# Substitutions in an antibody against a Solirubrobacter DUF2188 domain-containing protein

Target sequence: MTSAAPLHVIPHRLGTWHVQREGEEEPLSEHGSETEAELAATRDAGGADVFVHDRYERVHIAGCADE

Starting antibody Fv: VH: EVQLVESGGGLVQPGGSLRLSCAASGFTSKYQEWHWVRQAPGKGLEWVAEFEAFFNHIYYADSVKGRFTISADTSKNTAYLQMNSLRAEDTAVYYCARINVGGLLSLSESHLAYWGQGTLVTVSS VL: DIQMTQSPSSLSASVGDRVTITCRASQSIYNVLAWYQQKPGKAPKLLIYSASTLQSGVPSRFSGSRSGTDFTLTISSLQPEDFATYYCQQSFGDTFTFGQGTKVEIK

Predicted starting complex, target first:
């Protein structure tokens, strides 16, 4: 399962966050906070990386600094 | 080819009701986000309402809350705007619009890539 | 609601001129701003989204930038077909708001 495409945690409309798998047109889920979306994405990643975006076009990998 | 076609505009008296339709074709994503934007004669653009049908979110401009209802029948690729308690200041061309759904970040904001031709609503006694 | 203050309300310029239109948001909207062009009798056309990303099919003479809550649309060399009214629009908040529009007249 290590070949699954990455998941992305993306800010959306004020106060909401989407989880979307790279290469898919539709989001998998929406959440009320970055923290909730990151947890959901990590749960669903299947070994793939989880990229967390901010509103300044910056990206970090979930769990990179402190698992 | 992507198309949006509005219909249902016309002349109505103050206090009356009117229902607008927007028929879409050529869209393939299950993520459907519908918008209505209006423009009074000689004036600028005013956003009216949004229906995002994938996660079922609805938003209205303050000027129409409680009077207008946006809805959609996703199986018919058609959105509606039910307008009640119409006022003279609701007179405008009403545009239907949708976002572009393509690629990873296309849903990070609601940029209105597709527009219909507009339908005129005139509220006058 | 988030207010978008657009300026100028109108301008006249010659073909080839560099034209700059600005919008200021009443609060932070990050980069969640789009620019539209509208010609008389027609629906608006999306030019730029995410403050600086050019929509497919839009000529490269159009560009957008952001500094804090100030946003700028630039036309580097004005062409006759650029006669139109331009609007900014934020979609960050619960409601969308447009600027009041800038009418560009070709002299």
């Amino acid at each position: 399962m290590t070949s699954a495409a990455p998941l992305h945690v993306i800010p959306h409309r004020l106060g909401t966050w989407h989880v979307q798998r790279e290469g898919e047109e539709e989001p998998l889920s929406e959440h009320g906070s970055e923290t909730e979306a990151e947890l959901a994405a990590t749960r669903d990643a299947g070994g793939a990386d989880v990229f967390v975006h901010d509103r300044y076009e910056r990206v970090h990998i979930a769990g990179c600094a402190d698992e | 080819e992507v198309q949006l076609v509005e219909s249902g505009g016309g002349l109505v008296q103050p206090g009356g009701s009117l229902r607008l339709s927007c028929a879409a074709s050529g869209f393939t994503s299950k993520y459907q986000e519908w918008h209505w934007v209006r423009q009074a004669p000689g004036k600028g653009l005013e956003w009216v309402a949004e229906f995002e049908a994938f996660f079922n979110h609805i938003y209205y401009a303050d000027s129409v809350k409680g009077r207008f209802t946006i809805s959609a029948d996703t199986s018919k690729n058609t959105a509606y705007l039910q307008m009640n308690s119409l006022r003279a200041e609701d007179t405008a061309v009403y545009y239907c619009a949708r976002i572009n759904v393509g690629g990873l970040l296309s849903l990070s904001e609601s940029h209105l890539a597709y527009w219909g031709q507009g339908t005129l609503v005139t509220v006058s006694s | 609601d988030i207010q978008m203050t657009q300026s100028p309300s109108s301008l006249s310029a010659s073909v080839g001129d560099r034209v700059t239109i600005t919008c200021r948001a009443s609060q932070s909207i990050y980069n969640v701003l789009a620019w539209y062009q509208q010609k008389p009798g027609k629906a608006p056309k999306l030019l730029i989204y995410s403050a600086s990303t050019l929509q497919s099919g839009v000529p490269s003479r159009f560009s957008g930038s952001r500094s804090g809550t100030d946003f700028t649309l630039t036309i580097s060399s004005l062409q006759p077909e650029d006669f139109a009214t331009y609007y900014c629009q934020q979609s960050f908040g619960d409601t969308f708001t447009f600027g009041q529009g800038t009418k560009v007249e070709i002299k």

The site spans target strands bearing Ile10, His12, His18, Gln20, Glu30 and Glu57, and loops bearing Arg13, Glu25, Glu26, Pro27, Arg55 and Tyr56. Antibody residues are marked VH or VL and numbered sequentially along each chain; unmarked residues are the target's.

Every structure and outcome here is computed, and nothing has been measured. Each variant is made from, and compared with, the best design so far.

## Threonine in place of VH Ser106

Should VH Thr106 be considered a gain-of-binding variant? Yes, it is predicted to gain binding, and it is kept.

This CDR-H3 serine has no steady contact, and threonine only grazes Ile10, His53 and Glu57. The backbones of VH Gly103 and VH Leu105 gain hydrogen bonds to Gln20, while VH Leu107 loses its bond to His12. The added methyl group may help by resettling the loop.

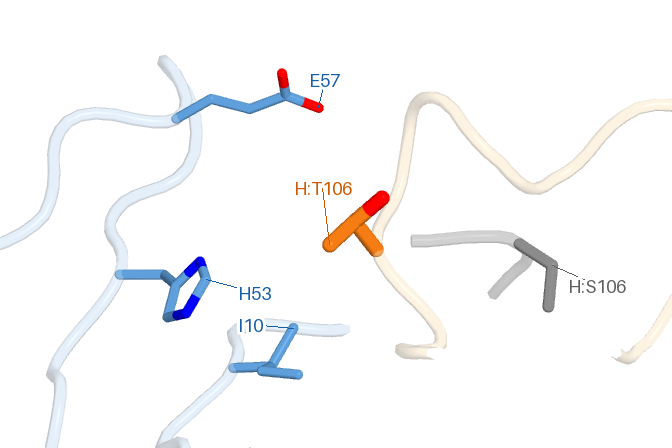
VH Ser106 (gray, old binder laid onto the new pose) and its threonine replacement (orange), with the target's Ile10, His53 and Glu57 (blue). Throughout, dashed lines are the polar contacts of just the one model drawn; some don't hold up in repeat predictions, and the text doesn't count them.

## Tyrosine in place of VH Phe55

Does binding drop in the VH Tyr55 variant? Yes, predicted binding drops sharply.

In CDR-H2, phenylalanine rests against His18, Pro27, Ser29 and Glu30. Tyrosine adds hydrogen bonds to the backbone of Ser29 and Glu30 but loses His18, as does VH Tyr31. Accommodating the hydroxyl may pull the ring out of position.

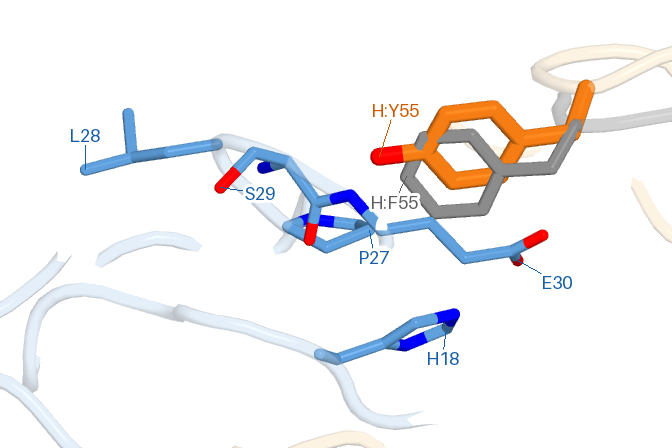
Tyrosine in place of VH Phe55, with His18, Pro27, Leu28, Ser29 and Glu30.

## Glycine in place of VL Tyr30

True or false: the VL Gly30 variant binds less tightly than the best design so far. False; it is predicted to bind more tightly and is carried forward.

The CDR-L1 tyrosine lies against Tyr56 and Glu57, whereas glycine just brushes Tyr56. VH Thr106 gains a hydrogen bond to Glu57, suggesting that removing the ring gives CDR-H3 better access there.

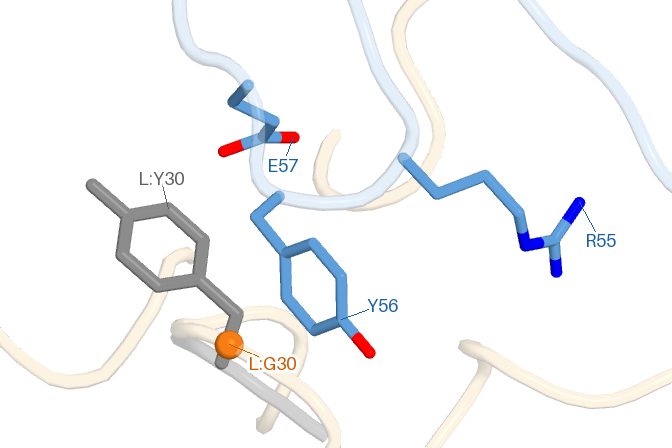
Glycine in place of VL Tyr30, with Arg55, Tyr56 and Glu57.

## Proline in place of VH Leu105

Does the VH Pro105 variant bind the target more tightly? No; modelled binding is weaker.

Leucine touches Pro27 and hydrogen-bonds to Gln20 through its backbone. Proline meets Ile10 and Gln20 but makes no such bond. VH Gly103 also loses its Gln20 bond, and VH Leu104 leaves Ile10 and Gln20. Proline's rigid ring, with no backbone NH, probably distorts this stretch of CDR-H3.

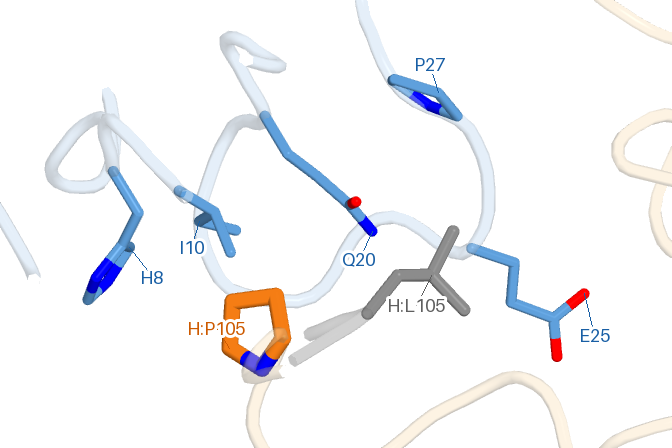
Proline in place of VH Leu105, with His8, Ile10, Gln20, Glu25 and Pro27.

## Aspartate in place of VH Glu50, leucine in place of VH Phe55

Does pairing VH Asp50 with VH Leu55 damage binding? It does; predicted binding suffers.

The shorter acid preserves CDR-H2's salt bridge with Arg13. Leucine retains His18 and Glu30 but gives up Pro27 and Ser29. It may cover this patch less well than a flat ring, though neither substitution is tried alone.

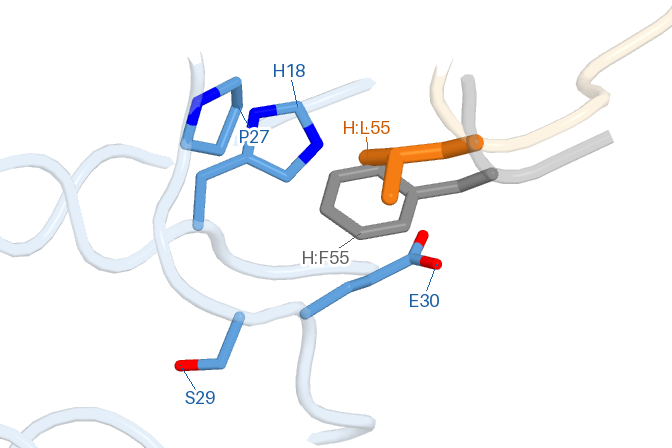
Leucine in place of VH Phe55, with His18, Pro27, Ser29 and Glu30.

## Proline in place of VH Ser108

Will VH Pro108 let the antibody engage the target more strongly? No, less strongly, the prediction says.

This CDR-H3 serine hydrogen-bonds to Glu57 through both backbone and side chain. Proline touches Ile10, Pro11 and Glu57 but cannot donate a hydrogen bond, a likely reason for the decline. The bond from VH Gly103 to Gln20 also disappears.

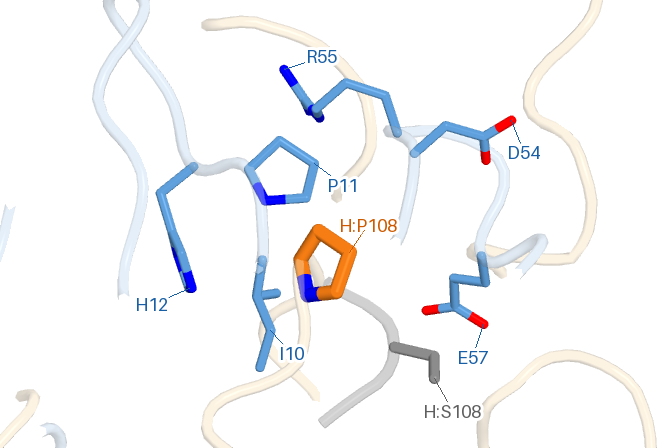
Proline in place of VH Ser108, old binder laid onto the new pose, with Ile10, Pro11, His12, Arg55 and Glu57.

## Methionine in place of VH Leu104, phenylalanine in place of VH Leu107

Is VH Met104 with VH Phe107 a gain-of-binding variant? No, it suffers a large predicted loss.

VH Leu104 nestles against His8, Ile10 and Gln20; methionine keeps only His8 and reaches Glu22. VH Leu107 meets His12 and Arg55; phenylalanine merely skims Ile10. CDR-H3 also loses hydrogen bonds to Gln20 and Glu57, so the pair seems to unseat the loop, with neither substitution's share clear.

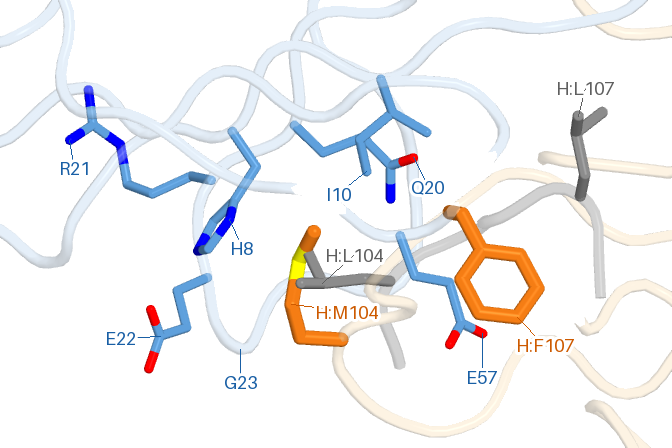
Methionine and phenylalanine in place of VH Leu104 and VH Leu107, with His8, Ile10, Gln20, Glu22 and Glu57.

## Glutamine in place of VH Ser108, aspartate in place of VL Ser91

Judge the variant with VH Gln108 and VL Asp91: does binding drop? Yes, it drops steeply in the prediction.

Glutamine lies against His12 and forfeits serine's bonds to Glu57, and VH Thr106 loses its bond there too. In CDR-L3, aspartate hardly reaches Arg13, like the serine before it. Losing Glu57 is a plausible cause, echoing VH Pro108, but the aspartate may contribute.

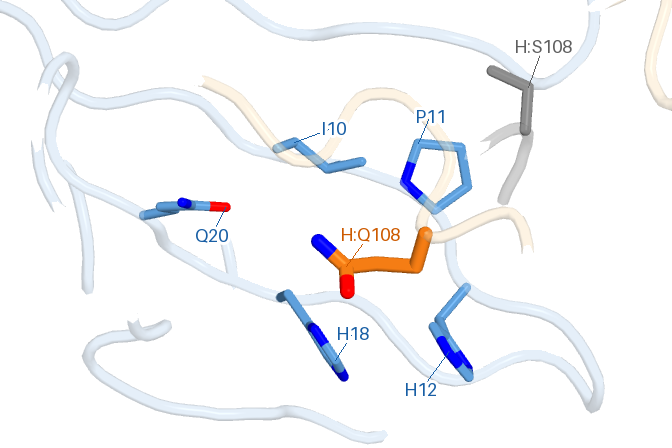
Glutamine in place of VH Ser108, old binder laid onto the new pose, with Ile10, Pro11, His12, His18 and Gln20.

## Phenylalanine in place of VH Leu105

True or false: the VH Phe105 variant binds less tightly. True, it is predicted to bind less tightly.

Phenylalanine keeps leucine's Pro27 contact and backbone bond to Gln20. It adds a backbone bond to His12 and leans on Gln20 and Glu25. These contacts do not explain the decline.

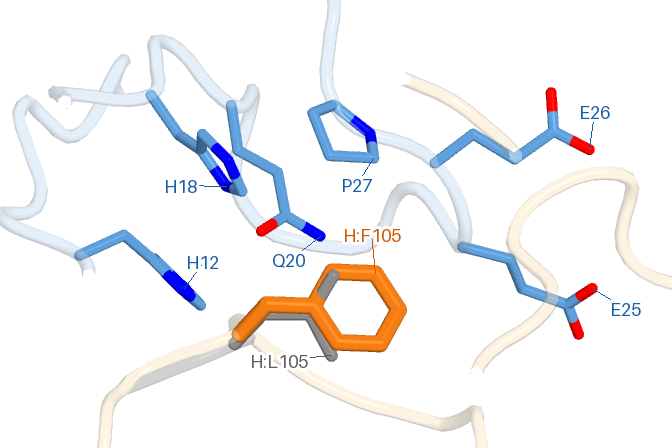
Phenylalanine in place of VH Leu105, with His12, Gln20, Glu25 and Pro27.

## Isoleucine in place of VH Leu104

Does the VH Ile104 variant bind more tightly than the best design so far? No, computed binding is essentially unchanged, and leucine stays.

Both side chains sit against His8, Ile10 and Gln20. This patch apparently accepts either branched aliphatic shape.

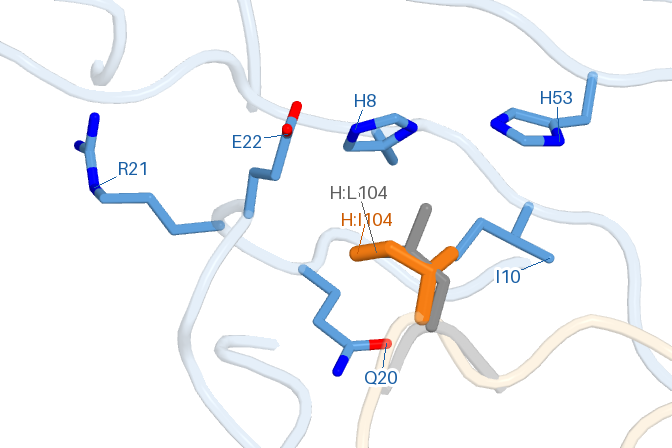
Isoleucine in place of VH Leu104, with His8, Ile10 and Gln20.

## Histidine in place of VH Ser29, tryptophan in place of VL Gly30

Does combining VH His29 with VL Trp30 damage binding? It does; binding is expected to suffer.

In CDR-H1, histidine trades serine's hydrogen bond to Glu26 for a faint touch on Glu25. Tryptophan covers Tyr56 and Glu57, as tyrosine once did, while VH Thr106 and the VH Ser108 backbone lose their Glu57 bonds. Crowding near Glu57 fits both rings, though the histidine may also be costly.

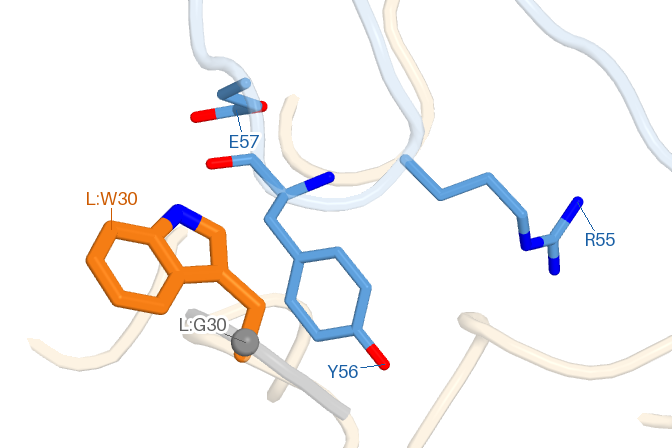
Tryptophan in place of VL Gly30, with Arg55, Tyr56 and Glu57.

## Phenylalanine in place of VH Leu104

Will VH Phe104 let the antibody engage the target more strongly? No, far less strongly, by prediction.

The ring loses leucine's hold on His8 and Ile10 and scarcely meets Gln20. Both VH Gly103 and VH Leu105 lose their backbone bonds to Gln20. A spot that suits leucine and isoleucine seems unable to seat an aromatic ring.

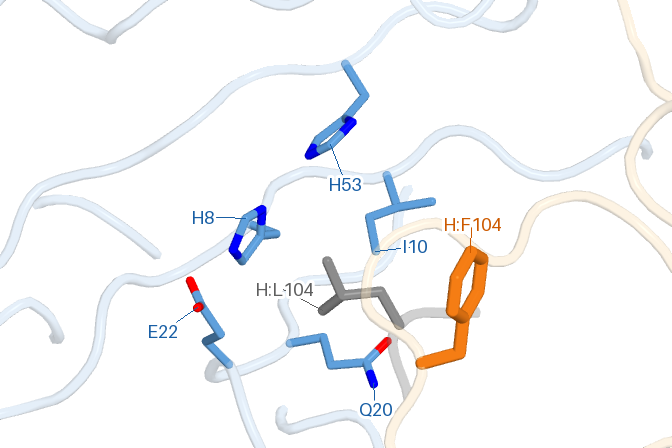
Phenylalanine in place of VH Leu104, with His8, Ile10, Gln20, Glu22 and His53.

## Lysine in place of VH Tyr59, tyrosine in place of VH Ser110

Should VH Lys59 with VH Tyr110 be considered a gain-of-binding variant? Yes, it gains predicted binding, and both substitutions are kept.

In CDR-H2, lysine gives up tyrosine's contact with Arg13 and only grazes Leu14. In CDR-H3, the new tyrosine settles against His12 and Arg13, which serine hardly reaches; aromatic rings stack well with both. VH His57 gains His12 and Leu14, and the VL Ser91 backbone bonds to Arg13, although VH Thr106 loses its Glu57 bond. The benefit may lie in this repacking, but neither substitution can be credited alone.

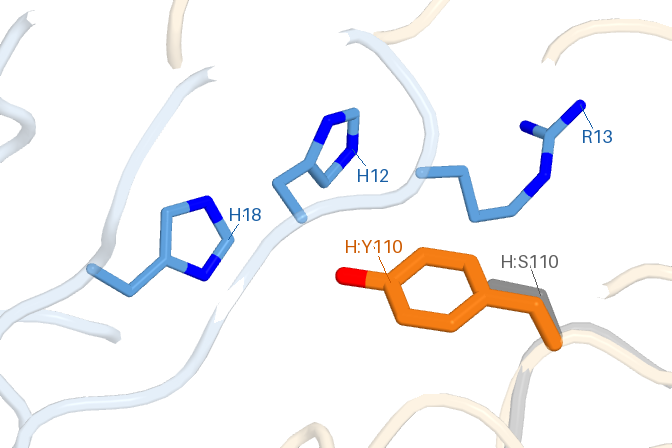
Tyrosine in place of VH Ser110, with His12, Arg13 and His18.

## Leucine in place of VH Gly102, phenylalanine in place of VH Gly103

Judge the variant with VH Leu102 and VH Phe103: does binding drop? Yes, modelled binding drops.

Leucine loses glycine's light touch on Glu25, and phenylalanine replaces the backbone bond to Gln20 with marginal contact. CDR-H3 may need glycine's flexibility at one or both positions.

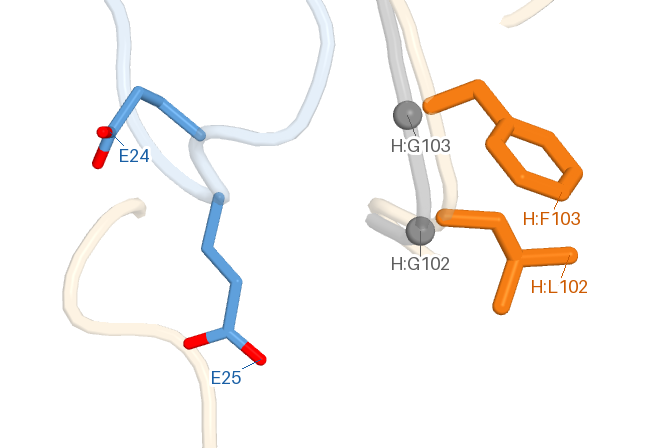
Leucine and phenylalanine in place of VH Gly102 and VH Gly103, with Glu24 and Glu25.

## Valine in place of VL Ile29

True or false: the VL Val29 variant binds less tightly. False; predicted binding is roughly equal, and isoleucine stays.

This CDR-L1 isoleucine only brushes Tyr56, and valine makes no steady contact, so there is apparently little to lose.

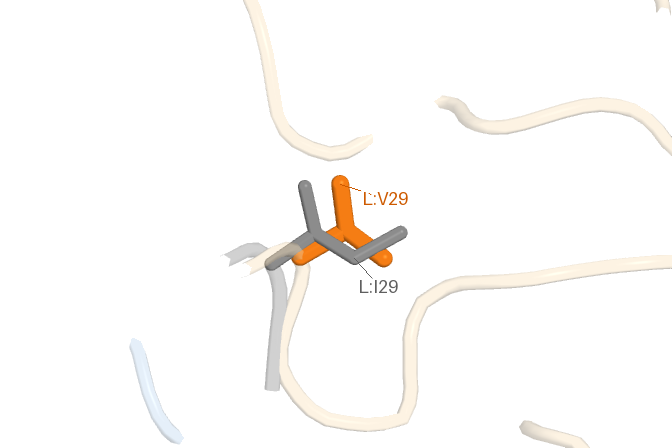
Valine in place of VL Ile29, with no target residue near enough to draw.

## What this target wants from a binder

The best design overall carries VH Lys59, VH Thr106, VH Tyr110 and VL Gly30. Its interface is confidently modelled, and its predicted binding is far better than the starting antibody's.

Final sequence: VH: EVQLVESGGGLVQPGGSLRLSCAASGFTSKYQEWHWVRQAPGKGLEWVAEFEAFFNHIKYADSVKGRFTISADTSKNTAYLQMNSLRAEDTAVYYCARINVGGLLTLSEYHLAYWGQGTLVTVSS VL: DIQMTQSPSSLSASVGDRVTITCRASQSIGNVLAWYQQKPGKAPKLLIYSASTLQSGVPSRFSGSRSGTDFTLTISSLQPEDFATYYCQQSFGDTFTFGQGTKVEIK

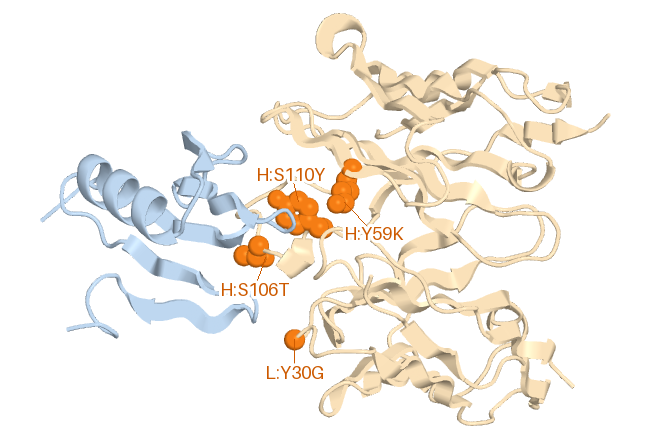
The final complex, target pale blue and binder pale orange, with side chains that differ from the start as orange spheres.

In CDR-H3, the predictions favor leucine or isoleucine at VH 104 against His8, Ile10 and Gln20, with VH Gly103 and VH Leu105 offering backbone bonds to Gln20. They favor threonine at VH 106 and a small hydrogen-bond donor, serine, at VH 108 for Glu57, with glycine at VL 30 leaving room nearby.

Phenylalanine is preferred at VH 55, over His18 and Pro27, while VH Ser29 bonds to Glu26. Arg13 is held by an acid at VH 50, the CDR-L3 backbone and the rings of VL Phe96 and VH Tyr110, the last favored together with VH Lys59.

The predictions argue against proline at VH 105 or VH 108, phenylalanine at VH 104 or VH 105, tyrosine at VH 55, large rings at VL 30, and enlarging VH Gly102 and VH Gly103 together. Added contacts alone are a poor guide, especially when they come at the expense of the hydrogen bonds to Gln20 or those from VH Ser108 to Glu57.